# Shaping a minibinder against immunity protein 10

The target was immunity protein 10 of a polymorphic toxin system from Actinomycetes. Its binding site combined acidic side chains with a patch of leucine and tyrosine, spread over a short helix, strands and loops. All structures and effects on binding were computed rather than measured.

Target sequence: MVEFTARSFGFEEDEDDEVLEVGVAESADGGGVVLLIQRATYDPDEQDVNLGLDSYCLVSDGRTHYGGVVRAARVGEELQLDMSSEAADTLDLDARVRIRLDGPEEQVEVFFRGLRTVLDWGRSADRPEMVGF

Starting minibinder, 79 residues: GVSDEEYEEIRREVAEGRYERRIEDGSLGRLSSEQFAEIFIENPEVFDEVILRLLDAGRISQSKVRSIKREYRKLKRRR

Predicted starting complex, target first:
């Protein structure tokens, strides 16, 4: 199990890269443990589906994995993620991740709204169970 | 990325349907995302097949595929 407090977190659109992104970082300056989850801003076309680009992407320390969140749960200000073994191995993380969001309630609400937007997209087989948000 | 000389040779080979050696020796995987997209915008019928074969052979990552597709979309918009 990986546990940490995120002192930096949020939900953003990157227009240049055409992605919606939620992110958490252990340090306020973006250092320490970092996890990003991204999806495209546009609908996948047939080629995206053929190439496996029709899911959200997990990013940590320069490593990427498409899909792989089995369950995402909100407990107060804590995010709980259960990942597939493949995703955890690729990202060099544990399958179970717990992240306390250290910030204003309004930021936490924006983060979880963004998280649902990013995860509830693409291939239905990759969409996690989402609880509490 | 590859040199201009190697790029033009690969571009010609792909247009002639002769890319098997480049998959096997890994040189297609050394193309930048921009170079890859430029070659395959001209050869769209083999694009998916070549990508999937390079992925299966471990010559490119899924992250590279995302980058190639982004460049490909940019080129389609200009045309």
């Amino acid at each position: 199990m990986v546990e940490f407090t995120a002192r930096s977190f949020g939900f953003e659109e990157d227009e240049d890269d055409e992605v919606l992104e939620v992110g958490v970082a252990e340090s306020a300056d973006g250092g320490g443990v970092v996890l990003l989850i991204q999806r495209a801003t546009y609908d996948p076309d047939e080629q995206d589906v053929n190439l496996g680009l029709d899911s959200y992407c997990l990013v940590s320390d320069g490593r990427t994995h498409y899909g792989g969140v089995v369950r995402a749960a909100r407990v107060g200000e804590e995010l709980q993620l259960d990942m597939s073994s493949e995703a955890a191995d690729t990202l060099d993380l544990d399958a179970r991740v717990r992240i306390r969001l250290d910030g204003p309630e309004e930021q936490v609400e924006v983060f979880f709204r963004g998280l649902r937007t990013v995860l509830d997209w693409g291939r239905s087989a990759d969409r996690p169970e989402m609880v509490g948000f | 990325g590859v040199s201009d000389e190697e790029y033009e040779e690969i571009r010609r080979e792909v247009a002639e349907g002769r890319y098997e050696r480049r998959i096997e020796d890994g040189s297609l995987g050394r193309l930048s995302s921009e170079q890859f997209a430029e070659i395959f915008i001209e050869n769209p019928e083999v694009f998916d097949e070549v990508i999937l074969r390079l992925l299966d052979a471990g010559r490119i990552s899924q992250s590279k595929v995302r980058s190639i597709k982004r460049e490909y979309r940019k080129l389609k918009r200009r045309r």

In the starting model, the binder's fourth helix laid F47 against target Q47, and I51 and L52 against target L51. Its fifth helix set Q62 and R66 beside target Y66, while K69, R73 and R77 formed salt bridges with the target's acids. Each candidate was built on, and compared with, the best design so far, called the working design.

## Around the target's short helix

Within the binder, K69→I greatly decreased predicted affinity. The lysine had paired with target D45 and D48 while resting against Q47 and L53. Isoleucine is short, branched and uncharged, so it could supply neither salt bridge. That was a plausible cause, although the candidate could not be placed reliably on the target.

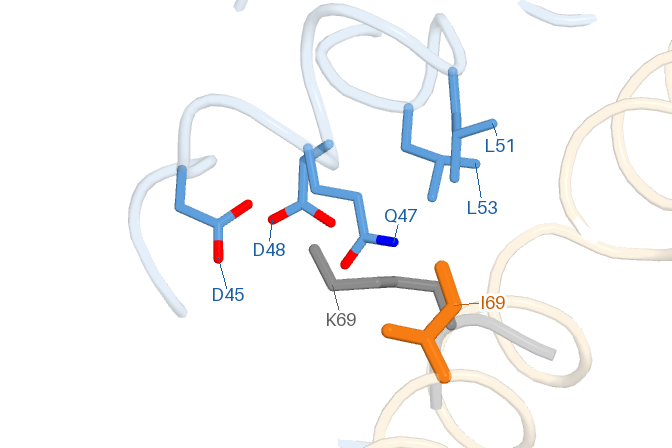
Binder K69→I beside target D45, Q47, D48, L51 and L53, with the old side chain gray, the new one orange and target residues blue. The close-ups each come from a single predicted structure, whose polar contacts are dashed; a bond that most other predictions lack is treated as absent in the text.

With I51→V + Q62→Y applied, predicted binding was enhanced. The smaller valine still touched target L51. Glutamine 62 had only leaned on target Y66, whereas tyrosine met L53, T64 and Y66 and hydrogen-bonded to the L51 backbone. A broad ring with a polar tip probably suited this mixed surface, though neither mutation was tested alone. Binder D48 lost its hydrogen bond to target Q47. Both mutations entered the working design.

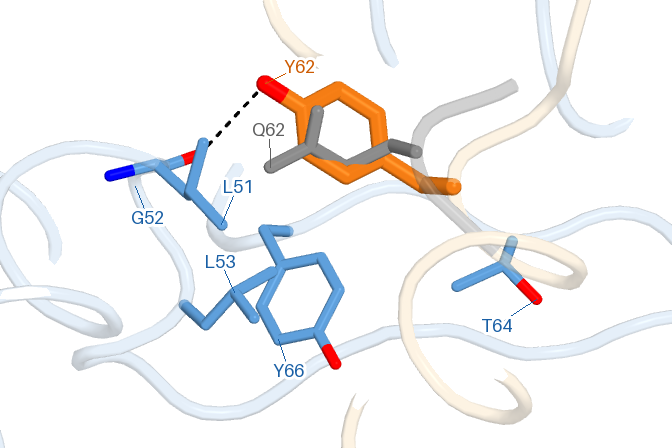
Binder Q62→Y among target L51, G52, L53, T64 and Y66.

Carrying F47→R + Y62→E, the binder was expected to attach far less firmly. F47 had lain against target Q47, and Y62 against target L53, T64 and Y66. Both rings gave way to charges, one of them negative near an already acidic site. Either exchange could have hurt, and no trustworthy arrangement emerged to distinguish them.

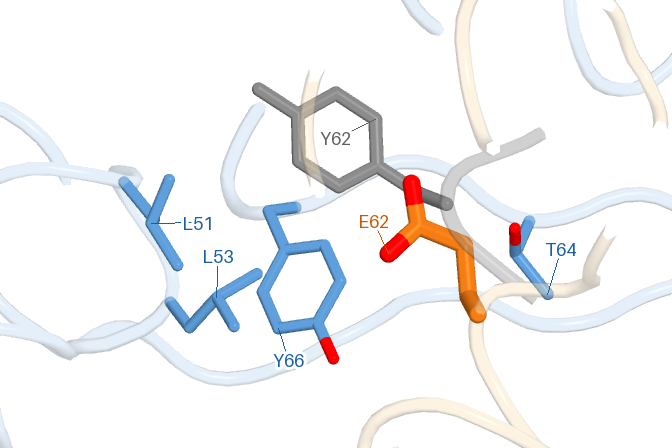
Binder Y62→E with target L51, L53, T64 and Y66.

## Along the target's strands

With R66→M in place, modelled binding was much weaker than for the working design. Arginine had hydrogen-bonded to target Q38, and the methionine side chain has no donor to replace that bond. With the complex now uncertain, there were no new contacts to explain the size of the drop.

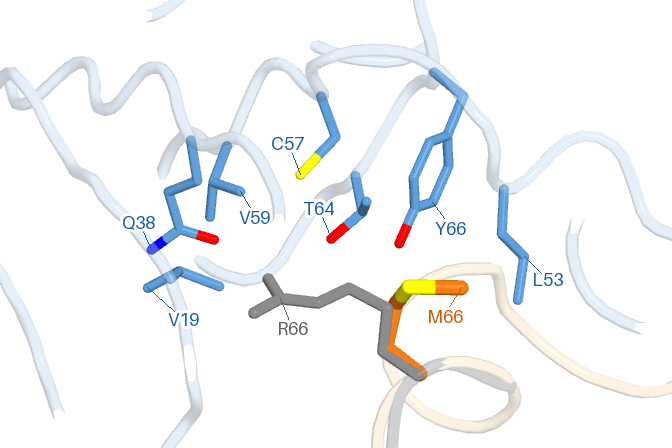
Binder R66→M, laid onto the earlier design's pose, near target Q38, C57, T64 and Y66.

The F47→N + R73→K change sharply lowered the binder's computed affinity. Asparagine removed the ring beside target Q47. R73 had formed a salt bridge with target E18 and both touched and hydrogen-bonded to Y42; lysine preserved the charge but not arginine's flat head with its several donors. The candidate had no dependable placement, and the two effects could not be separated.

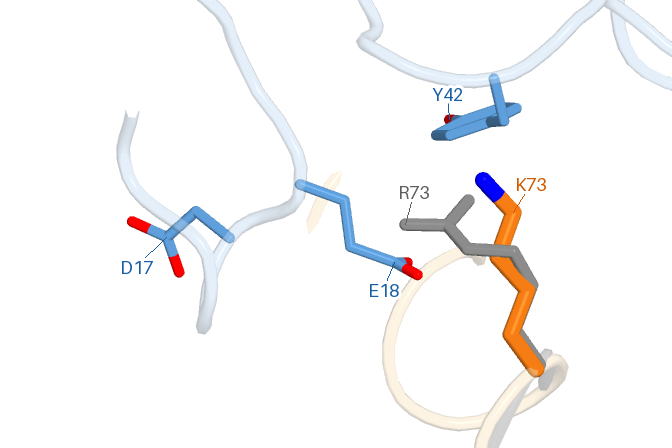
Binder R73→K, overlaid on the earlier design's pose, beside target D17, E18 and Y42.

With S27→T + R77→K applied, predicted binding was roughly maintained. Binder loop position 27 made no lasting contact as either residue. At position 77, lysine kept arginine's salt bridge to target E18, suggesting that either positive group served there. The working design was left unchanged.

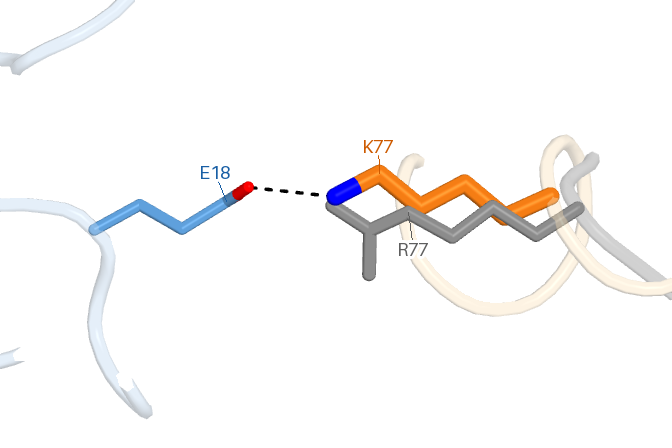
Binder R77→K next to target E18.

Carrying R66→M + Y72→T, the binder was predicted to hold on far less firmly, and its position on the target was unresolved. The arginine that bonded to target Q38 was gone, as was a tyrosine that only grazed target Q47. Since R66→M alone had already caused a large drop in this background, the result said little about threonine.

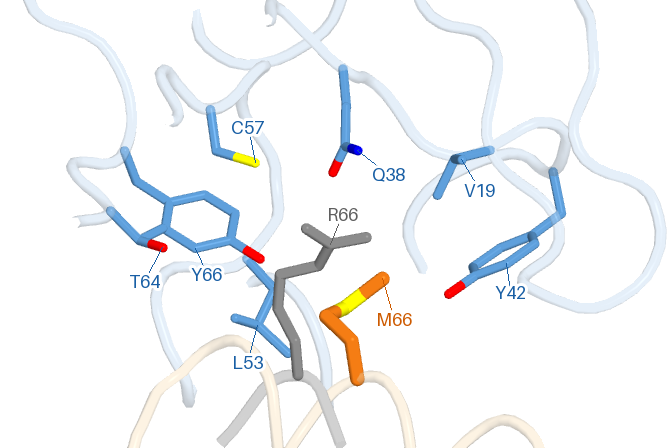
Binder R66→M amid target V19, Q38, Y42, C57 and Y66.

## The binder's loops

With R30→E + S61→D in place, computed binding was stronger than for the working design. Neither loop position touched the target steadily, before or after. Binder Y72 now settled against target Q47, but the contacts offered little explanation. An aspartate just ahead of a helix can stabilize its first turn, so D61 may have steadied the fifth helix, an untested possibility. Both mutations were carried forward.

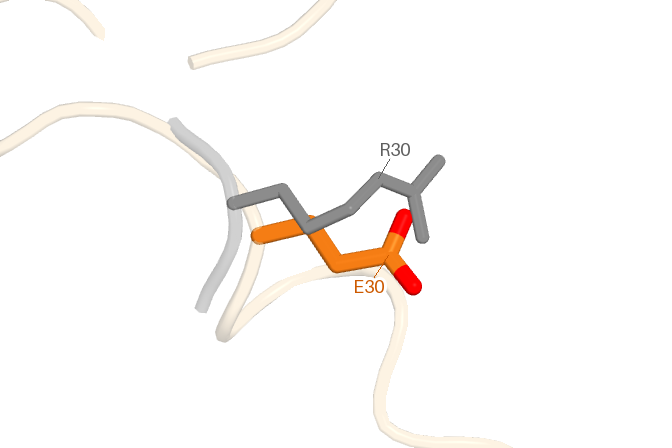
Binder R30→E, with no target residue close enough to be drawn.

## The fifth helix and the acids facing it

Within the binder, Y62→Q + K69→N greatly decreased modelled affinity. Glutamine hydrogen-bonded to the backbone of target L51 and G52 and still met Y66, but gave up the ring's contact with L53. Asparagine 69 touched only target L53, losing the lysine's salt bridges to D45 and D48 and its hydrogen bond to Q47. A new salt bridge between binder K74 and target D17 apparently did not compensate.

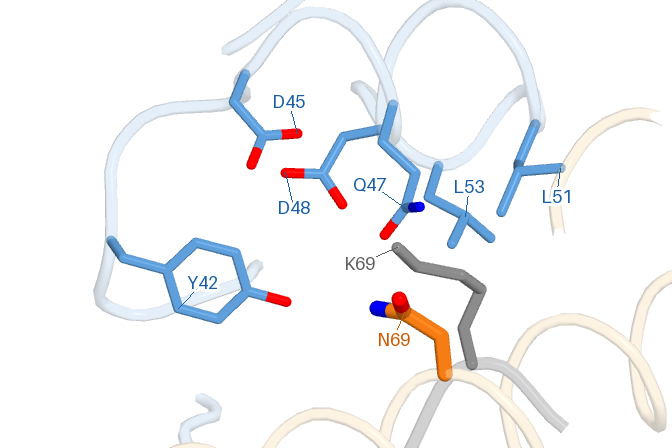
Binder K69→N facing target D45, Q47, D48, L51 and L53.

With R66→M + K69→R applied, predicted binding was heavily reduced. Methionine lost the hydrogen bond to target Q38 and merely brushed the nearby strands. Arginine 69 retained both salt bridges and the bond to target Q47, though not the lysine's contact with target L51. These modest changes did not clearly account for so large a fall, but preserving the charge at position 69 was evidently no guarantee.

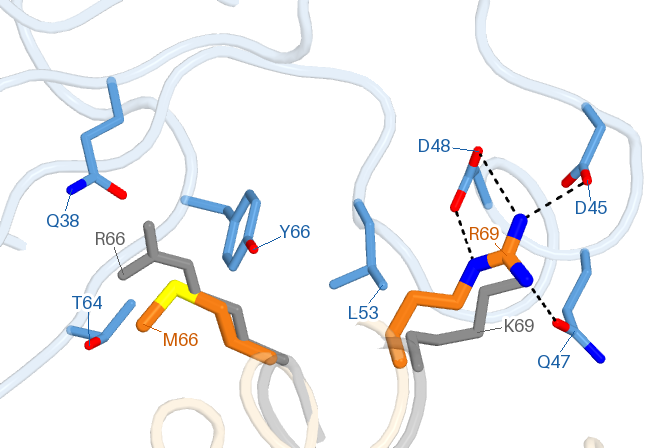
Binder K69→R + R66→M with target Q38, D45, Q47, D48 and Y66.

Carrying R73→Y + R77→H, the binder was expected to attach much less firmly. Both arginines had paired with target E18, and R73 had also engaged target Y42. Tyrosine is neutral and histidine mostly so, which probably left this end of the helix with little attraction to the acid. No reliable complex was obtained to check this.

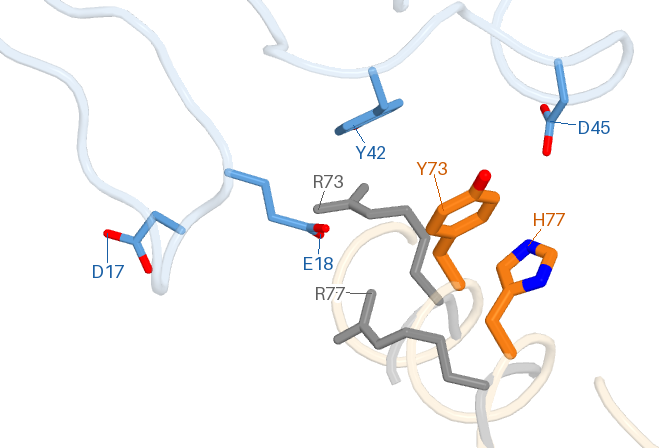
Binder R73→Y + R77→H, laid onto the earlier design's pose, near target D17, E18, Y42 and D45.

With K69→I + Y72→F in place, computed binding was far weaker than for the working design. Isoleucine kept contact with target Q47 and L51 but made none of the lysine's salt bridges or hydrogen bonds. Phenylalanine only skimmed target Q47, where tyrosine had rested. Together with the earlier lone K69→I, this suggested that nonpolar contact could not replace the lysine's charged tip.

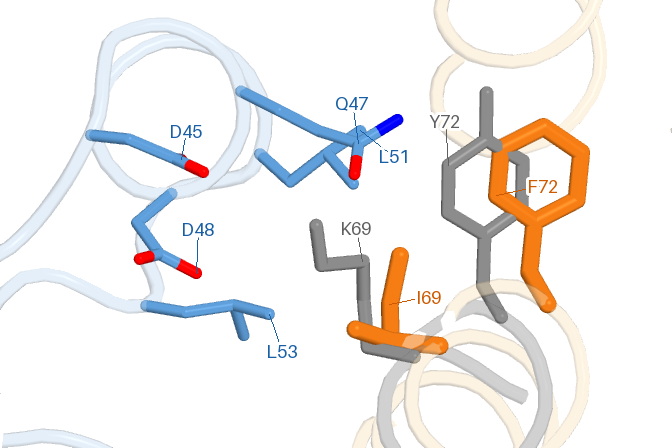
Binder K69→I + Y72→F beside target D45, Q47, D48, L51 and L53.

## Across the target's tyrosines and acidic loop

The R66→V + R73→H change decreased predicted affinity, though less drastically. Valine lay against target Y66, and binder R70 took over the bond to target Q38 while giving up its salt bridge to D17. Histidine stayed against target Y42 but offered E18 a hydrogen bond in place of a salt bridge. Weaker charge pairing was a possible cause, although neither mutation was isolated.

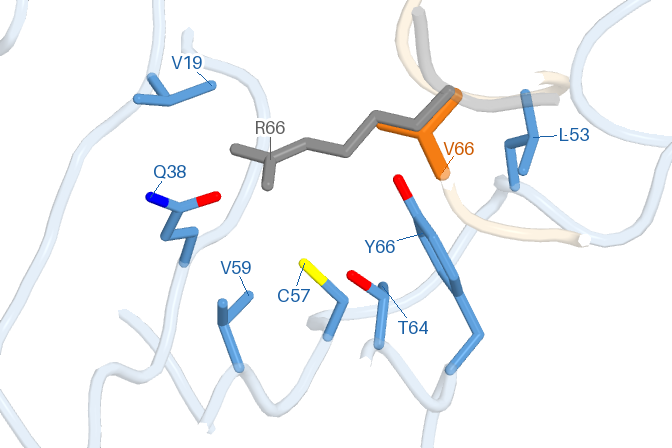
Binder R66→V among target V19, Q38, C57, V59 and Y66.

With F47→S + R70→Y applied, modelled binding fell steeply, leaving no convincing placement. F47 had covered target Q47 and L51, a surface that the small serine could hardly span. R70 had formed a salt bridge with target D17, which neutral tyrosine could not reproduce. Either loss might have been responsible.

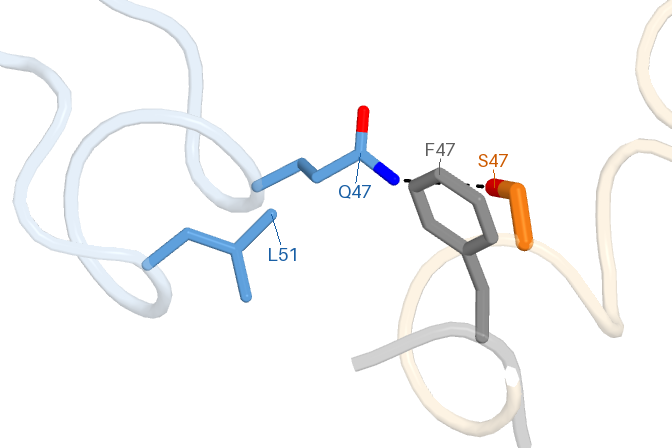
Binder F47→S beside target Q47 and L51.

Carrying Y62→W + R73→I, the binder was predicted to grip far less firmly. Tryptophan spread across target L51, G52, L53, T64 and Y66 but lacked tyrosine's backbone hydrogen bond. Isoleucine lost the arginine's hold on target E18 and Y42 and scarcely reached D45. The wider aromatic contact apparently could not offset the missing polar interactions.

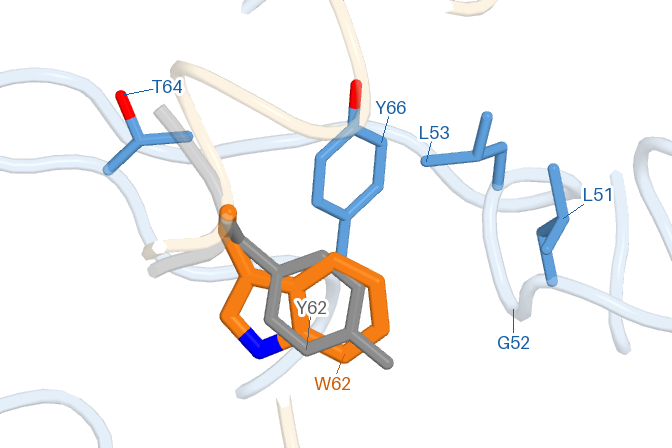
Binder Y62→W with target L51, G52, L53, T64 and Y66.

With R66→M alone in place, predicted binding was stronger than for the working design, and the mutation was kept. Methionine's flexible, nonpolar chain settled on target Y66. Binder R70 picked up the hydrogen bond to target Q38, and binder K74 gained a salt bridge to target D17, although binder K69, Y72 and R73 each gave up an interaction.

The same mutation had fared very poorly before R30→E + S61→D joined the design. Its effect therefore seemed to depend on those loop changes, for reasons the contacts did not reveal.

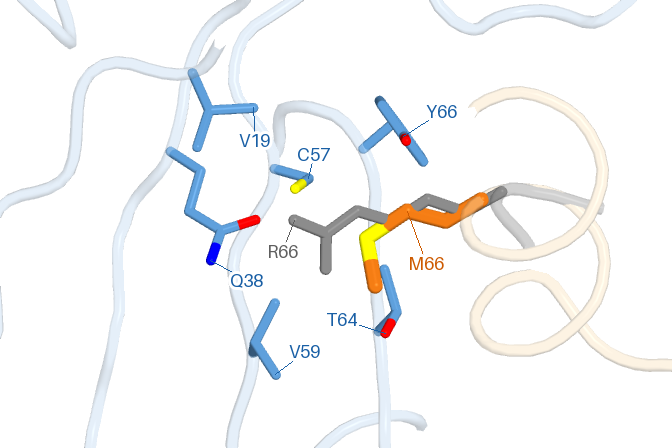
Binder R66→M near target V19, Q38, C57, V59, T64 and Y66.

Within the binder, S27→D + K74→R decreased computed affinity. Position 27 still had no persistent target contact. Arginine 74 kept the salt bridge to target D17 but lost the lysine's contact with D16. Binder R77 also lost its bond to the target D16 backbone, and M66 slipped off target Y66. The bulkier arginine may have disturbed the helix's fit, though an indirect effect of D27 remained possible.

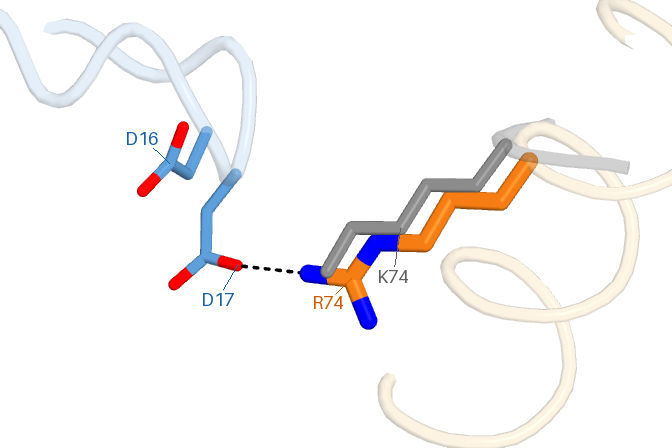
Binder K74→R next to target D16 and D17.

## The whole interface

The best design carried R30→E + I51→V + S61→D + Q62→Y + R66→M. Its predicted binding was far better than that of the starting design, and its interface was modelled with confidence.

Final sequence: GVSDEEYEEIRREVAEGRYERRIEDGSLGELSSEQFAEIFIENPEVFDEVVLRLLDAGRIDYSKVMSIKREYRKLKRRR

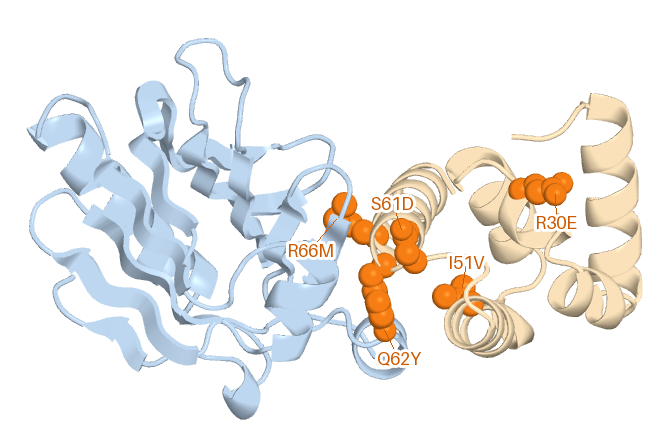
The final complex, with the target pale blue, the binder pale orange and side chains that differ from the start as orange spheres.

The predictions favored a helix that presented positive side chains to the target's acids. The clearest case was binder K69, paired with target D45 and D48. Binder R73 met target E18 and Y42, while binder R70, K74 and R77 lined the stretch from target D16 to E18. Every candidate that replaced K69 or R73 fared worse, even with the charge preserved, although most carried a second mutation. Position 77 appeared to accept lysine or arginine.

Beside these charges, the predictions favored nonpolar and aromatic cover: binder F47 on target Q47, binder V51, L52 and V65 on the target's leucines, and a tyrosine at position 62 that combined ring contact with a backbone hydrogen bond. Methionine at binder position 66 was favored only once the acidic loop residues E30 and D61 were present, and with K69 intact.

The changes to avoid, by these predictions, were neutral replacements for the residues at binder positions 69 and 73, and small polar or charged replacements for the rings at 47 and 62. The evidence for position 73 and for both rings came only from paired mutations.